Designing an antibody Fv against IscX

The target is the Fe-S assembly protein IscX from Chloroflexota: MSINPPANSLYWEATYAIARCLRETYPEMDVETVGFGQLLELVTALPGFADDPALANEAILNDILREWFEETHNE

We start from this Fv, numbered sequentially along each chain: VH: EVQLVESGGGLVQPGGSLRLSCVASGFTFSKYTMNWVRQAPGKGLEWLSYIVSNGRSTYYADSVKGRFTISRDNAKNSMYLQMNSLRAEDTAVYYCVRFINKGLKTPSPDDFDSWGQGTLVTVSS VL: DIVMTQSPLSLPVTPGEPASISCRSSQSLLIFSNNFLDWYLQKPGQSPQLLIYLASRRASGVPDRFSGSGSGTDFTLKISRVEAEDVGVYYCMQDYWPRTFGQGTRLEIK

Here is the predicted structure of the unmutated complex.
Amino acid sequence: MSINPPANSLYWEATYAIARCLRETYPEMDVETVGFGQLLELVTALPGFADDPALANEAILNDILREWFEETHNE
Amino acid sequence: EVQLVESGGGLVQPGGSLRLSCVASGFTFSKYTMNWVRQAPGKGLEWLSYIVSNGRSTYYADSVKGRFTISRDNAKNSMYLQMNSLRAEDTAVYYCVRFINKGLKTPSPDDFDSWGQGTLVTVSS
Amino acid sequence: DIVMTQSPLSLPVTPGEPASISCRSSQSLLIFSNNFLDWYLQKPGQSPQLLIYLASRRASGVPDRFSGSGSGTDFTLKISRVEAEDVGVYYCMQDYWPRTFGQGTRLEIK
Repeated sequence: MSINPPANSLYWEATYAIARCLRETYPEMDVETVGFGQLLELVTALPGFADDPALANEAILNDILREWFEETHNE
Repeated sequence: EVQLVESGGGLVQPGGSLRLSCVASGFTFSKYTMNWVRQAPGKGLEWLSYIVSNGRSTYYADSVKGRFTISRDNAKNSMYLQMNSLRAEDTAVYYCVRFINKGLKTPSPDDFDSWGQGTLVTVSS
Repeated sequence: DIVMTQSPLSLPVTPGEPASISCRSSQSLLIFSNNFLDWYLQKPGQSPQLLIYLASRRASGVPDRFSGSGSGTDFTLKISRVEAEDVGVYYCMQDYWPRTFGQGTRLEIK
């Protein structure tokens, strides 16, 4: 579980860390059916998310979604 | 049974303000993003805004950005739309909406969309 | 914002005959293998209801005479045999980001 929330704070640049947290939070999610709008909702709702939601862009969201897909499909 | 009930509509002059409410029941309100959609009389649907489950993020259509504010109170199973600087083109039926949760591999019937019956806002000079 | 354009805007049909409605988006709605395009029906005096999501998947309780197809920017809703209860206004909506509706197609029995 989270041990130190300040050390585990999530910012947009940490796309791999965000993807891992999404995998752990939503292990049953069908990632291929998650659009960018919903992804923004899910990331900004993560307890450790500390960045400004308005700074999201399609490139960042696409990177997160692609990494999340890969983590789900490497099992 | 999922229910969404809007209230707070009425007649208001241009430049005025109204606050709409939506009370939810039949599902765990705090787990879902909620939306406002409007429909001018005889016209099409226009998506306006959403607010994420914990209230930390909101998004607005350009037509209302800066004038409308969405908010929620999860303890009361309620969502709100504060409408300021109202214009004649804001005249519409306003719907509270929970759209389908698409991330589900096997959606149940309760995972699909839910709409309230709408509340009418008339902005008339 | 992504512009959604429907055609036709008015569609008179004879009961029992097929109907087809087109929707075009100003950019691709494809992510991975799915297109983020939904179809709604608003029957007279009612709130809208979801018919099709992810371009081709029927929502719960929607009759199989309704089908959706298309990819990228071009999408079609088909009704194989129109019934009287199908009267209303049909909207496409993109759920790519954030959300926008088409102008609507009014389906009427002639």

All the structures and binding effects here are computed predictions, with no experimental measurement behind them.

The first variant puts leucine in place of heavy-chain Tyr50, lysine in place of heavy-chain Gly103, aspartate in place of light-chain Ser33 and lysine in place of light-chain Arg99. Originally, the tyrosine rests against target Glu41, which the arginine grazes, while the glycine backbone and the serine hydrogen-bond to target Asp30 and Glu32. The variant is predicted to bind much more weakly than the start. No reliable pose emerges, though aspartate beside glutamate suggests charge repulsion.

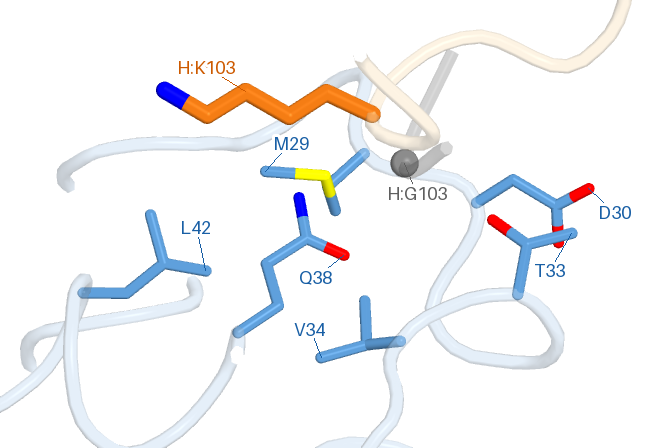
Lysine (orange) replaces heavy-chain Gly103 (gray), with target residues including Asp30 and Thr33 in blue. Throughout, dashed lines are the polar contacts of just the one model drawn; a bond that most other predictions lack is treated as absent in the text.

Next come arginine in place of heavy-chain Ser53, tryptophan in place of heavy-chain Tyr59, proline in place of light-chain Leu54 and alanine in place of light-chain Arg57. The leucine packs against target Thr33; the others just brush target Ala45, Leu40 and Thr33, respectively. This set is predicted to be strongly deleterious. Its pose is uncertain, but added bulk or a proline-distorted loop could be responsible.

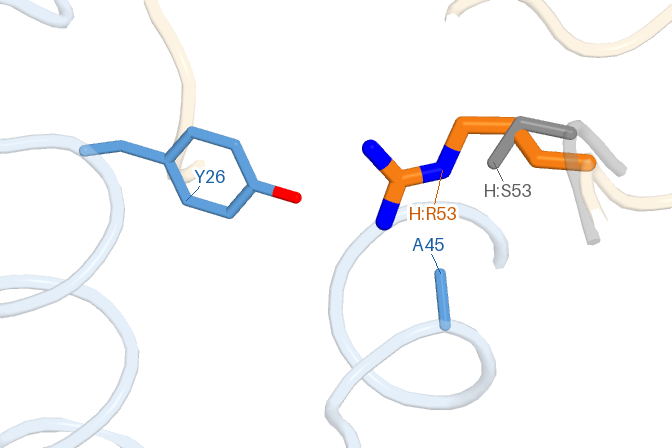
Arginine replaces heavy-chain Ser53, overlaid on the earlier pose near target Tyr26 and Ala45.

Now consider arginine in place of heavy-chain Thr33, which touches and hydrogen-bonds to target Glu41. The variant is predicted to bind far more weakly, with no dependable pose. Arginine complements the glutamate's charge, but it is probably too long for a space that suits threonine.

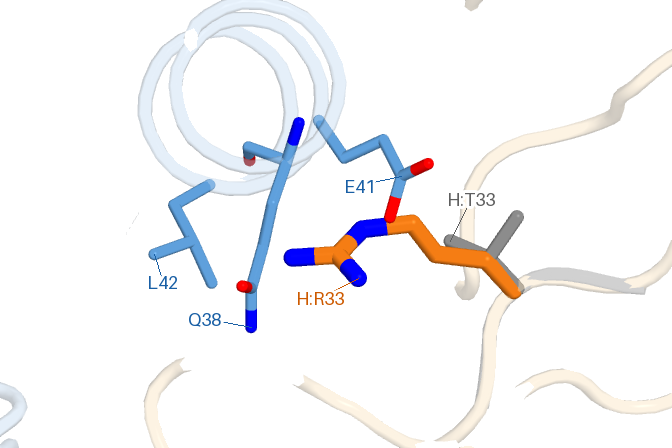
Arginine replaces heavy-chain Thr33, overlaid on the earlier pose near target Gln38, Glu41 and Leu42.

The next variant has leucine in place of Ile100, serine in place of Asp110 and tyrosine in place of Phe112, all heavy-chain positions without lasting target contact. It also has leucine in place of light-chain Ile31, which lies against target Gly35 and Phe36. It is predicted to bind more tightly and becomes the running best, carrying all four mutations forward.

Light-chain Leu31 keeps both contacts and reaches target Leu65, and light-chain Trp97 gains contact with target Glu58. Meanwhile, heavy-chain Asn54 stops packing against target Ala45, and heavy-chain Asn101 loses its hydrogen bond to target Gln38. Leucine's branching may fit the hydrophobic patch better, but we cannot credit any one mutation.

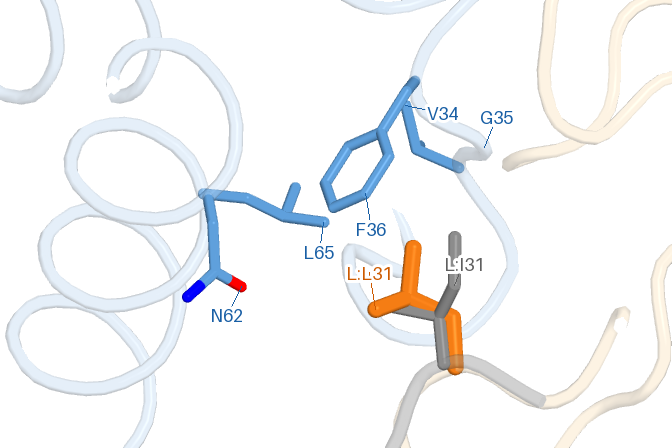
Leucine replaces light-chain Ile31 near target Gly35, Phe36 and Leu65.

On that background come phenylalanine in place of heavy-chain Tyr59, histidine in place of heavy-chain Asn101, tyrosine in place of light-chain Phe32 and arginine in place of light-chain Tyr96. On the target, the first of these original residues touches Leu40, the second grazes Gln38, the third covers Glu32, Leu65 and Phe69, and the fourth hydrogen-bonds to Phe36, Gly37 and Glu58. Together the mutations are predicted to be strongly deleterious.

The histidine reaches target Met29, the new tyrosine bonds to the backbone of target Arg66, and the arginine forms a salt bridge with target Glu58. However, heavy-chain position 59 loses its packing and light-chain position 96 its backbone hydrogen bonds, which may outweigh those gains.

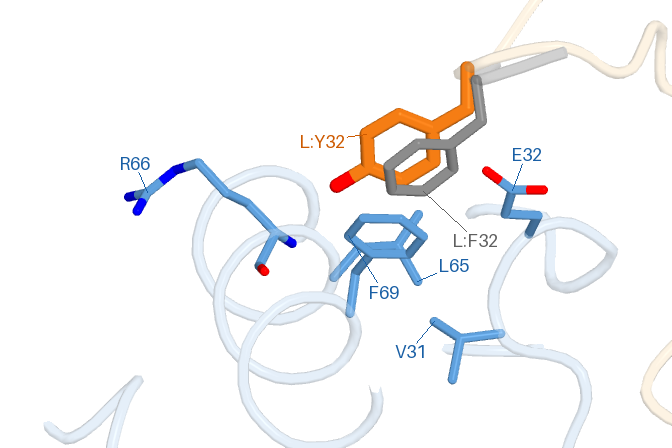
Tyrosine replaces light-chain Phe32 near target Leu65, Arg66 and Phe69.

Now take four light-chain mutations: aspartate in place of Asn34, tryptophan in place of Phe36, and phenylalanine in place of both Leu54 and Arg99. The asparagine bonds to the backbone of target Glu32, the original phenylalanine spans target Thr33 to Gly35, the leucine meets target Thr33, and the arginine pairs with target Glu41. This variant is predicted to bind much more weakly. Without a trustworthy pose, crowding and removal of the salt bridge are only plausible causes.

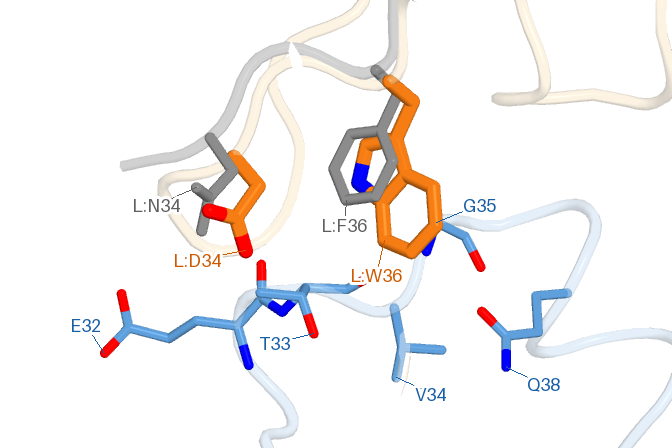
Tryptophan and aspartate replace light-chain Phe36 and Asn34, overlaid on the earlier pose near target Glu32 to Gly35.

Another variant combines leucine in place of heavy-chain Thr33, methionine in place of heavy-chain Tyr59, threonine in place of light-chain Phe36 and phenylalanine in place of light-chain Trp97. The original residues contact, in order, target Glu41, Leu40, the Thr33 to Gly35 stretch, and a patch including Phe36 and Leu61. The combination is predicted to be highly deleterious and yields no reliable pose. Giving up a hydrogen bond and so much aromatic surface probably costs too much.

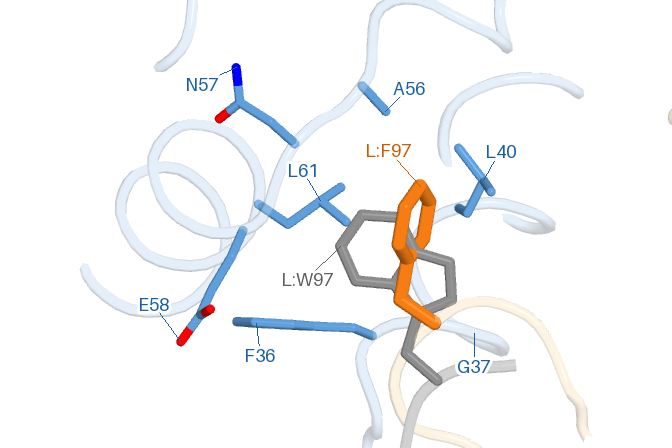
Phenylalanine replaces light-chain Trp97 near target Phe36, Leu40 and Leu61.

What about aspartate in place of light-chain Trp97 alone? The tryptophan lies against target Phe36, Gly37, Leu40, Asn57, Glu58 and Leu61. The variant is predicted to bind far more weakly. Its pose is unresolved, but a small acid seems ill suited to a largely hydrophobic patch bordered by a glutamate.

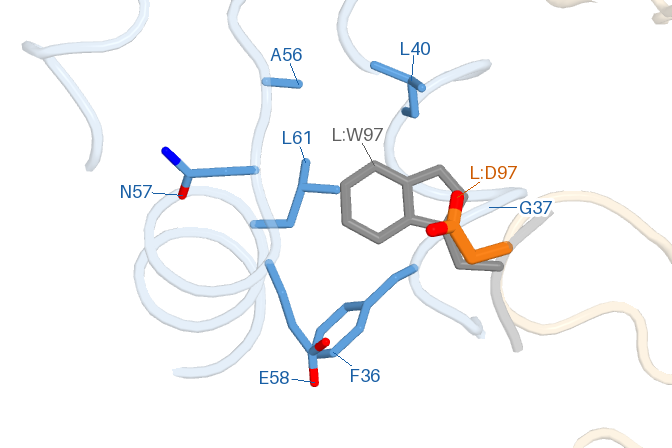
Aspartate replaces light-chain Trp97, overlaid on the earlier pose near target Phe36, Leu40 and Glu58.

Next, the heavy chain takes lysine in place of Val52, aspartate in place of Ser57 and tryptophan in place of Asn101, alongside tyrosine in place of light-chain Asn34. On the target, the valine touches Glu41 and Ala45, the serine hydrogen-bonds to Thr44, the heavy-chain asparagine skims Gln38, and the light-chain asparagine bonds to the Glu32 backbone. These mutations are predicted to be strongly deleterious. No clear pose results; perhaps the larger or charged replacements cannot fit so near the target.

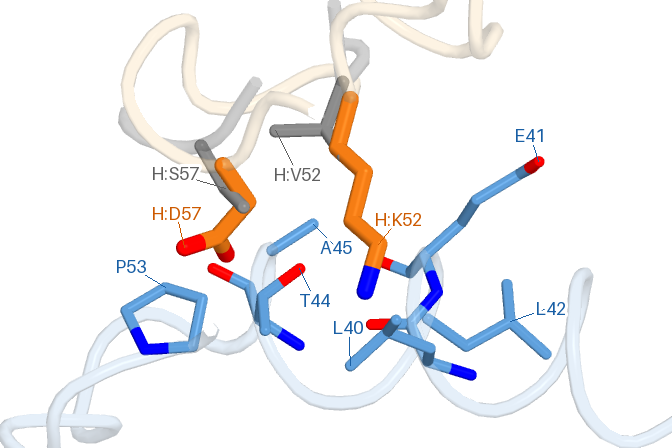
Lysine and aspartate replace heavy-chain Val52 and Ser57, overlaid on the earlier pose near target Glu41, Thr44 and Ala45.

We turn to lysine in place of light-chain Asp95, which only grazes target Gly35. The variant is predicted to bind more weakly. The lysine finds no stable target partner, light-chain Arg99 loses its salt bridge to target Glu41, and heavy-chain Lys102 loses contacts with target Thr33 and Gln38. Reversing the charge may unsettle neighbouring binder loops.

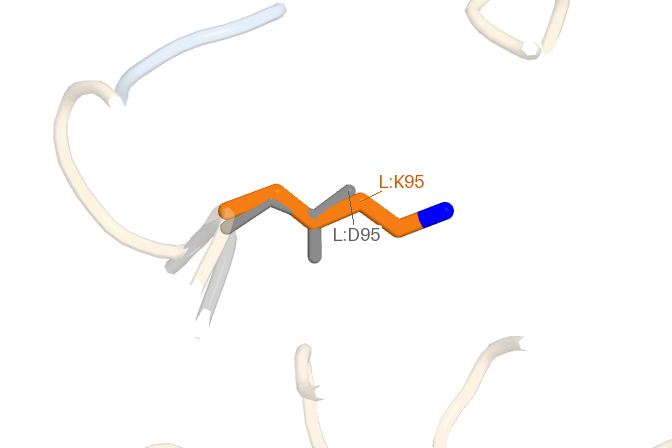
Lysine replaces light-chain Asp95, with no target residue close enough to show.

Now we have tyrosine in place of light-chain Phe36, whose ring lies across target Thr33, Val34 and Gly35. This variant is predicted to bind much more weakly. There is no reliable pose to inspect, but the added hydroxyl may lack room or a hydrogen-bonding partner.

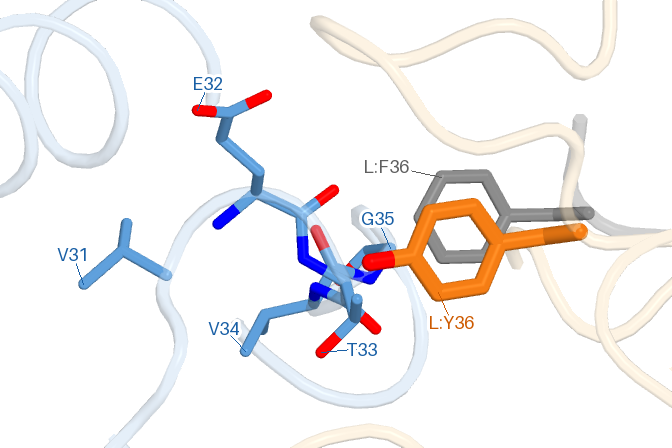
Tyrosine replaces light-chain Phe36, overlaid on the earlier pose near target Val31 to Gly35.

Then comes glutamate in place of heavy-chain Tyr112, which has no persistent target contact. This mutation is predicted to be deleterious. The glutamate makes no lasting contact either, but heavy-chain Lys102 loses contacts with target Thr33 and Gln38, although heavy-chain Asn101 regains its hydrogen bond. The effect is probably indirect, through the shape of the loop.

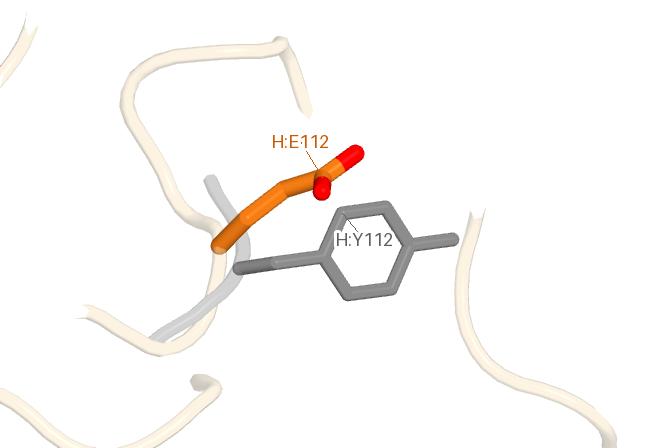
Glutamate replaces heavy-chain Tyr112, with no target residue near enough to draw.

Consider methionine in place of light-chain Phe32, which covers target Glu32, Leu65 and Phe69. The mutation is predicted to be roughly neutral, and the running best stays unchanged. Methionine touches the same residues, although heavy-chain Arg56 loses a hydrogen bond to the backbone of target Phe49. A flexible hydrophobic side chain can apparently stand in for this ring.

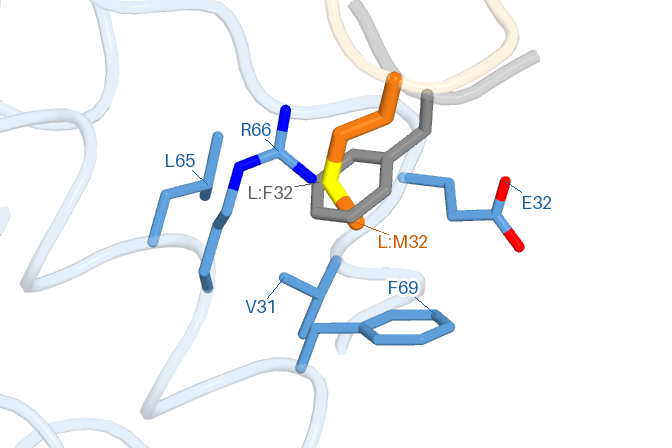
Methionine replaces light-chain Phe32 near target Glu32, Leu65 and Phe69.

What about tyrosine in place of that same light-chain Phe32, this time alone? The variant is predicted to bind more tightly and becomes the running best. Tyrosine keeps target Leu65, gives up Glu32 and Phe69, and hydrogen-bonds to target Asn62. Elsewhere, heavy-chain Asn101 bonds to target Gln38 again and light-chain Trp97 reaches target Ala56, while some heavy-chain packing shifts. The hydroxyl probably suits the polar edge of this hydrophobic patch. Its earlier poor showing therefore likely reflects the accompanying mutations.

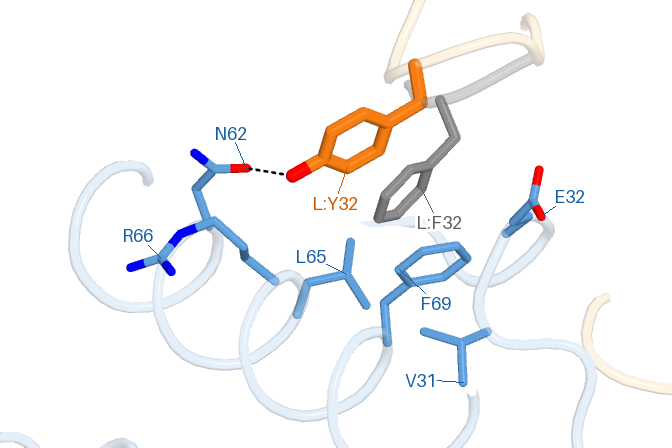
Tyrosine replaces light-chain Phe32 near target Asn62 and Leu65.

With that tyrosine retained, we take phenylalanine in place of light-chain Leu54, which rests on target Thr33. This is predicted to be strongly deleterious. The ring still meets that threonine, while heavy-chain Lys102 loses its backbone hydrogen bond to target Gln38. Extra bulk may be at fault, but the contacts do not explain so large an effect.

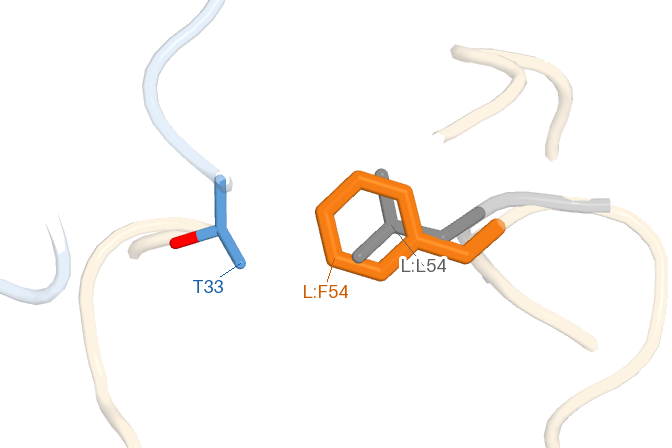
Phenylalanine replaces light-chain Leu54 beside target Thr33.

Another variant has threonine in place of heavy-chain Ser57 and, in the light chain, alanine in place of Leu31, valine in place of Phe36 and lysine in place of Tyr96. On the target, the serine grazes Thr44 and Pro53, the leucine touches Gly35, Phe36 and Leu65, the phenylalanine spans Thr33 to Gly35, and the tyrosine bonds to Gly37 and Glu58. The variant is predicted to bind far more weakly.

The threonine bonds to the backbone of target Thr44, and the lysine pairs with target Glu58. But the alanine misses target Leu65, the valine only skims target Gly35, and heavy-chain Thr33 loses its hydrogen bond to target Glu41. The new polar contacts seemingly cannot repay those losses.

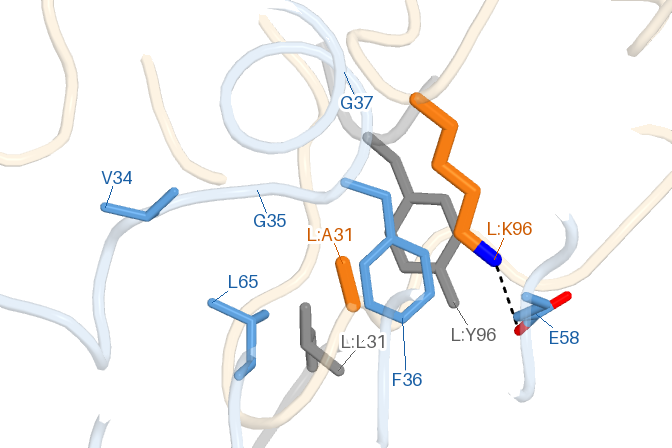
Lysine and alanine replace light-chain Tyr96 and Leu31 near target Phe36, Glu58 and Leu65.

Next is leucine in place of heavy-chain Arg56, with three light-chain mutations: lysine in place of Asn34, leucine in place of Tyr96 and tyrosine in place of Trp97. The arginine and asparagine bond to the target backbone at Pro47 and Glu32. Both original aromatics contact target Phe36 and Glu58, and the tryptophan extends to Leu40 and Leu61. The set is predicted to be highly deleterious.

The lysine forms a salt bridge with target Glu32, and the new tyrosine takes over the hydrogen bond to target Glu58. However, that smaller ring misses both target leucines, and heavy-chain Leu56 has no steady partner. Lost hydrophobic packing is again a likely cause.

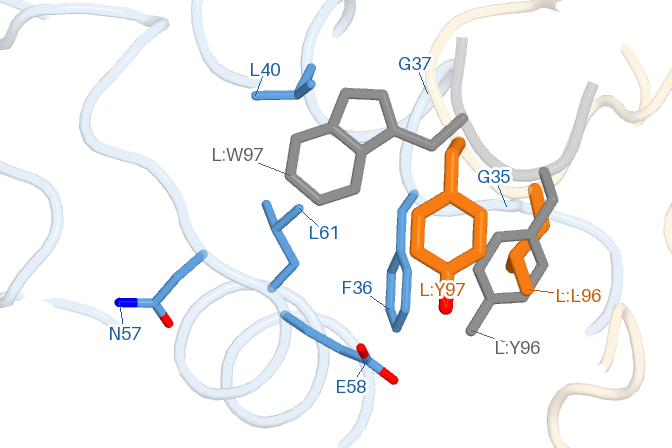
Tyrosine and leucine replace light-chain Trp97 and Tyr96 near target Phe36, Leu40, Glu58 and Leu61.

Now take leucine in place of light-chain Phe36, the ring over target Thr33 to Gly35. This variant is predicted to bind much more weakly. Leucine merely brushes that stretch, and light-chain Tyr32 loses its hydrogen bond to target Asn62. Since tyrosine also fares poorly at light-chain position 36, the site seems to need a flat, nonpolar ring of phenylalanine's size.

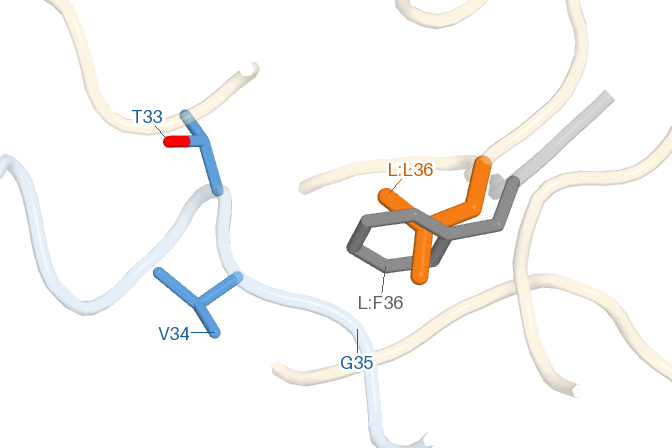
Leucine replaces light-chain Phe36 near target Thr33, Val34 and Gly35.

The best design overall carries heavy-chain Leu100, Ser110 and Tyr112 with light-chain Leu31 and Tyr32. It is predicted to bind far more tightly than the start, with a confidently modelled interface.

Here is its sequence: VH: EVQLVESGGGLVQPGGSLRLSCVASGFTFSKYTMNWVRQAPGKGLEWLSYIVSNGRSTYYADSVKGRFTISRDNAKNSMYLQMNSLRAEDTAVYYCVRFLNKGLKTPSPSDYDSWGQGTLVTVSS VL: DIVMTQSPLSLPVTPGEPASISCRSSQSLLLYSNNFLDWYLQKPGQSPQLLIYLASRRASGVPDRFSGSGSGTDFTLKISRVEAEDVGVYYCMQDYWPRTFGQGTRLEIK

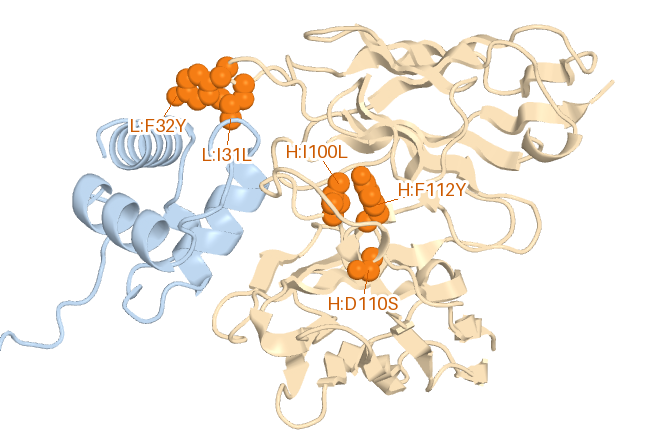
The final complex shows the target in pale blue and the binder in pale orange, with mutated side chains as orange spheres.

So what does IscX want from a binder? In the light chain, the predictions favor phenylalanine at 36 over target Thr33 to Gly35, and tryptophan at 97 against target Phe36, Leu40 and Leu61, with Tyr96 alongside. Near target Leu65, they favor tyrosine at light-chain 32, which can also bond to target Asn62, and are consistent with leucine at light-chain 31. Around target Glu41, they favor a small hydrogen-bonding residue at heavy-chain 33, with light-chain Arg99 supplying the positive charge.

The predictions argue against resizing light-chain Phe36, shrinking light-chain Trp97, enlarging heavy-chain Thr33 or light-chain Leu54, and trading packing for salt bridges. They also caution against changing charge at light-chain 95 or heavy-chain 112, even though these positions make little or no contact with the target.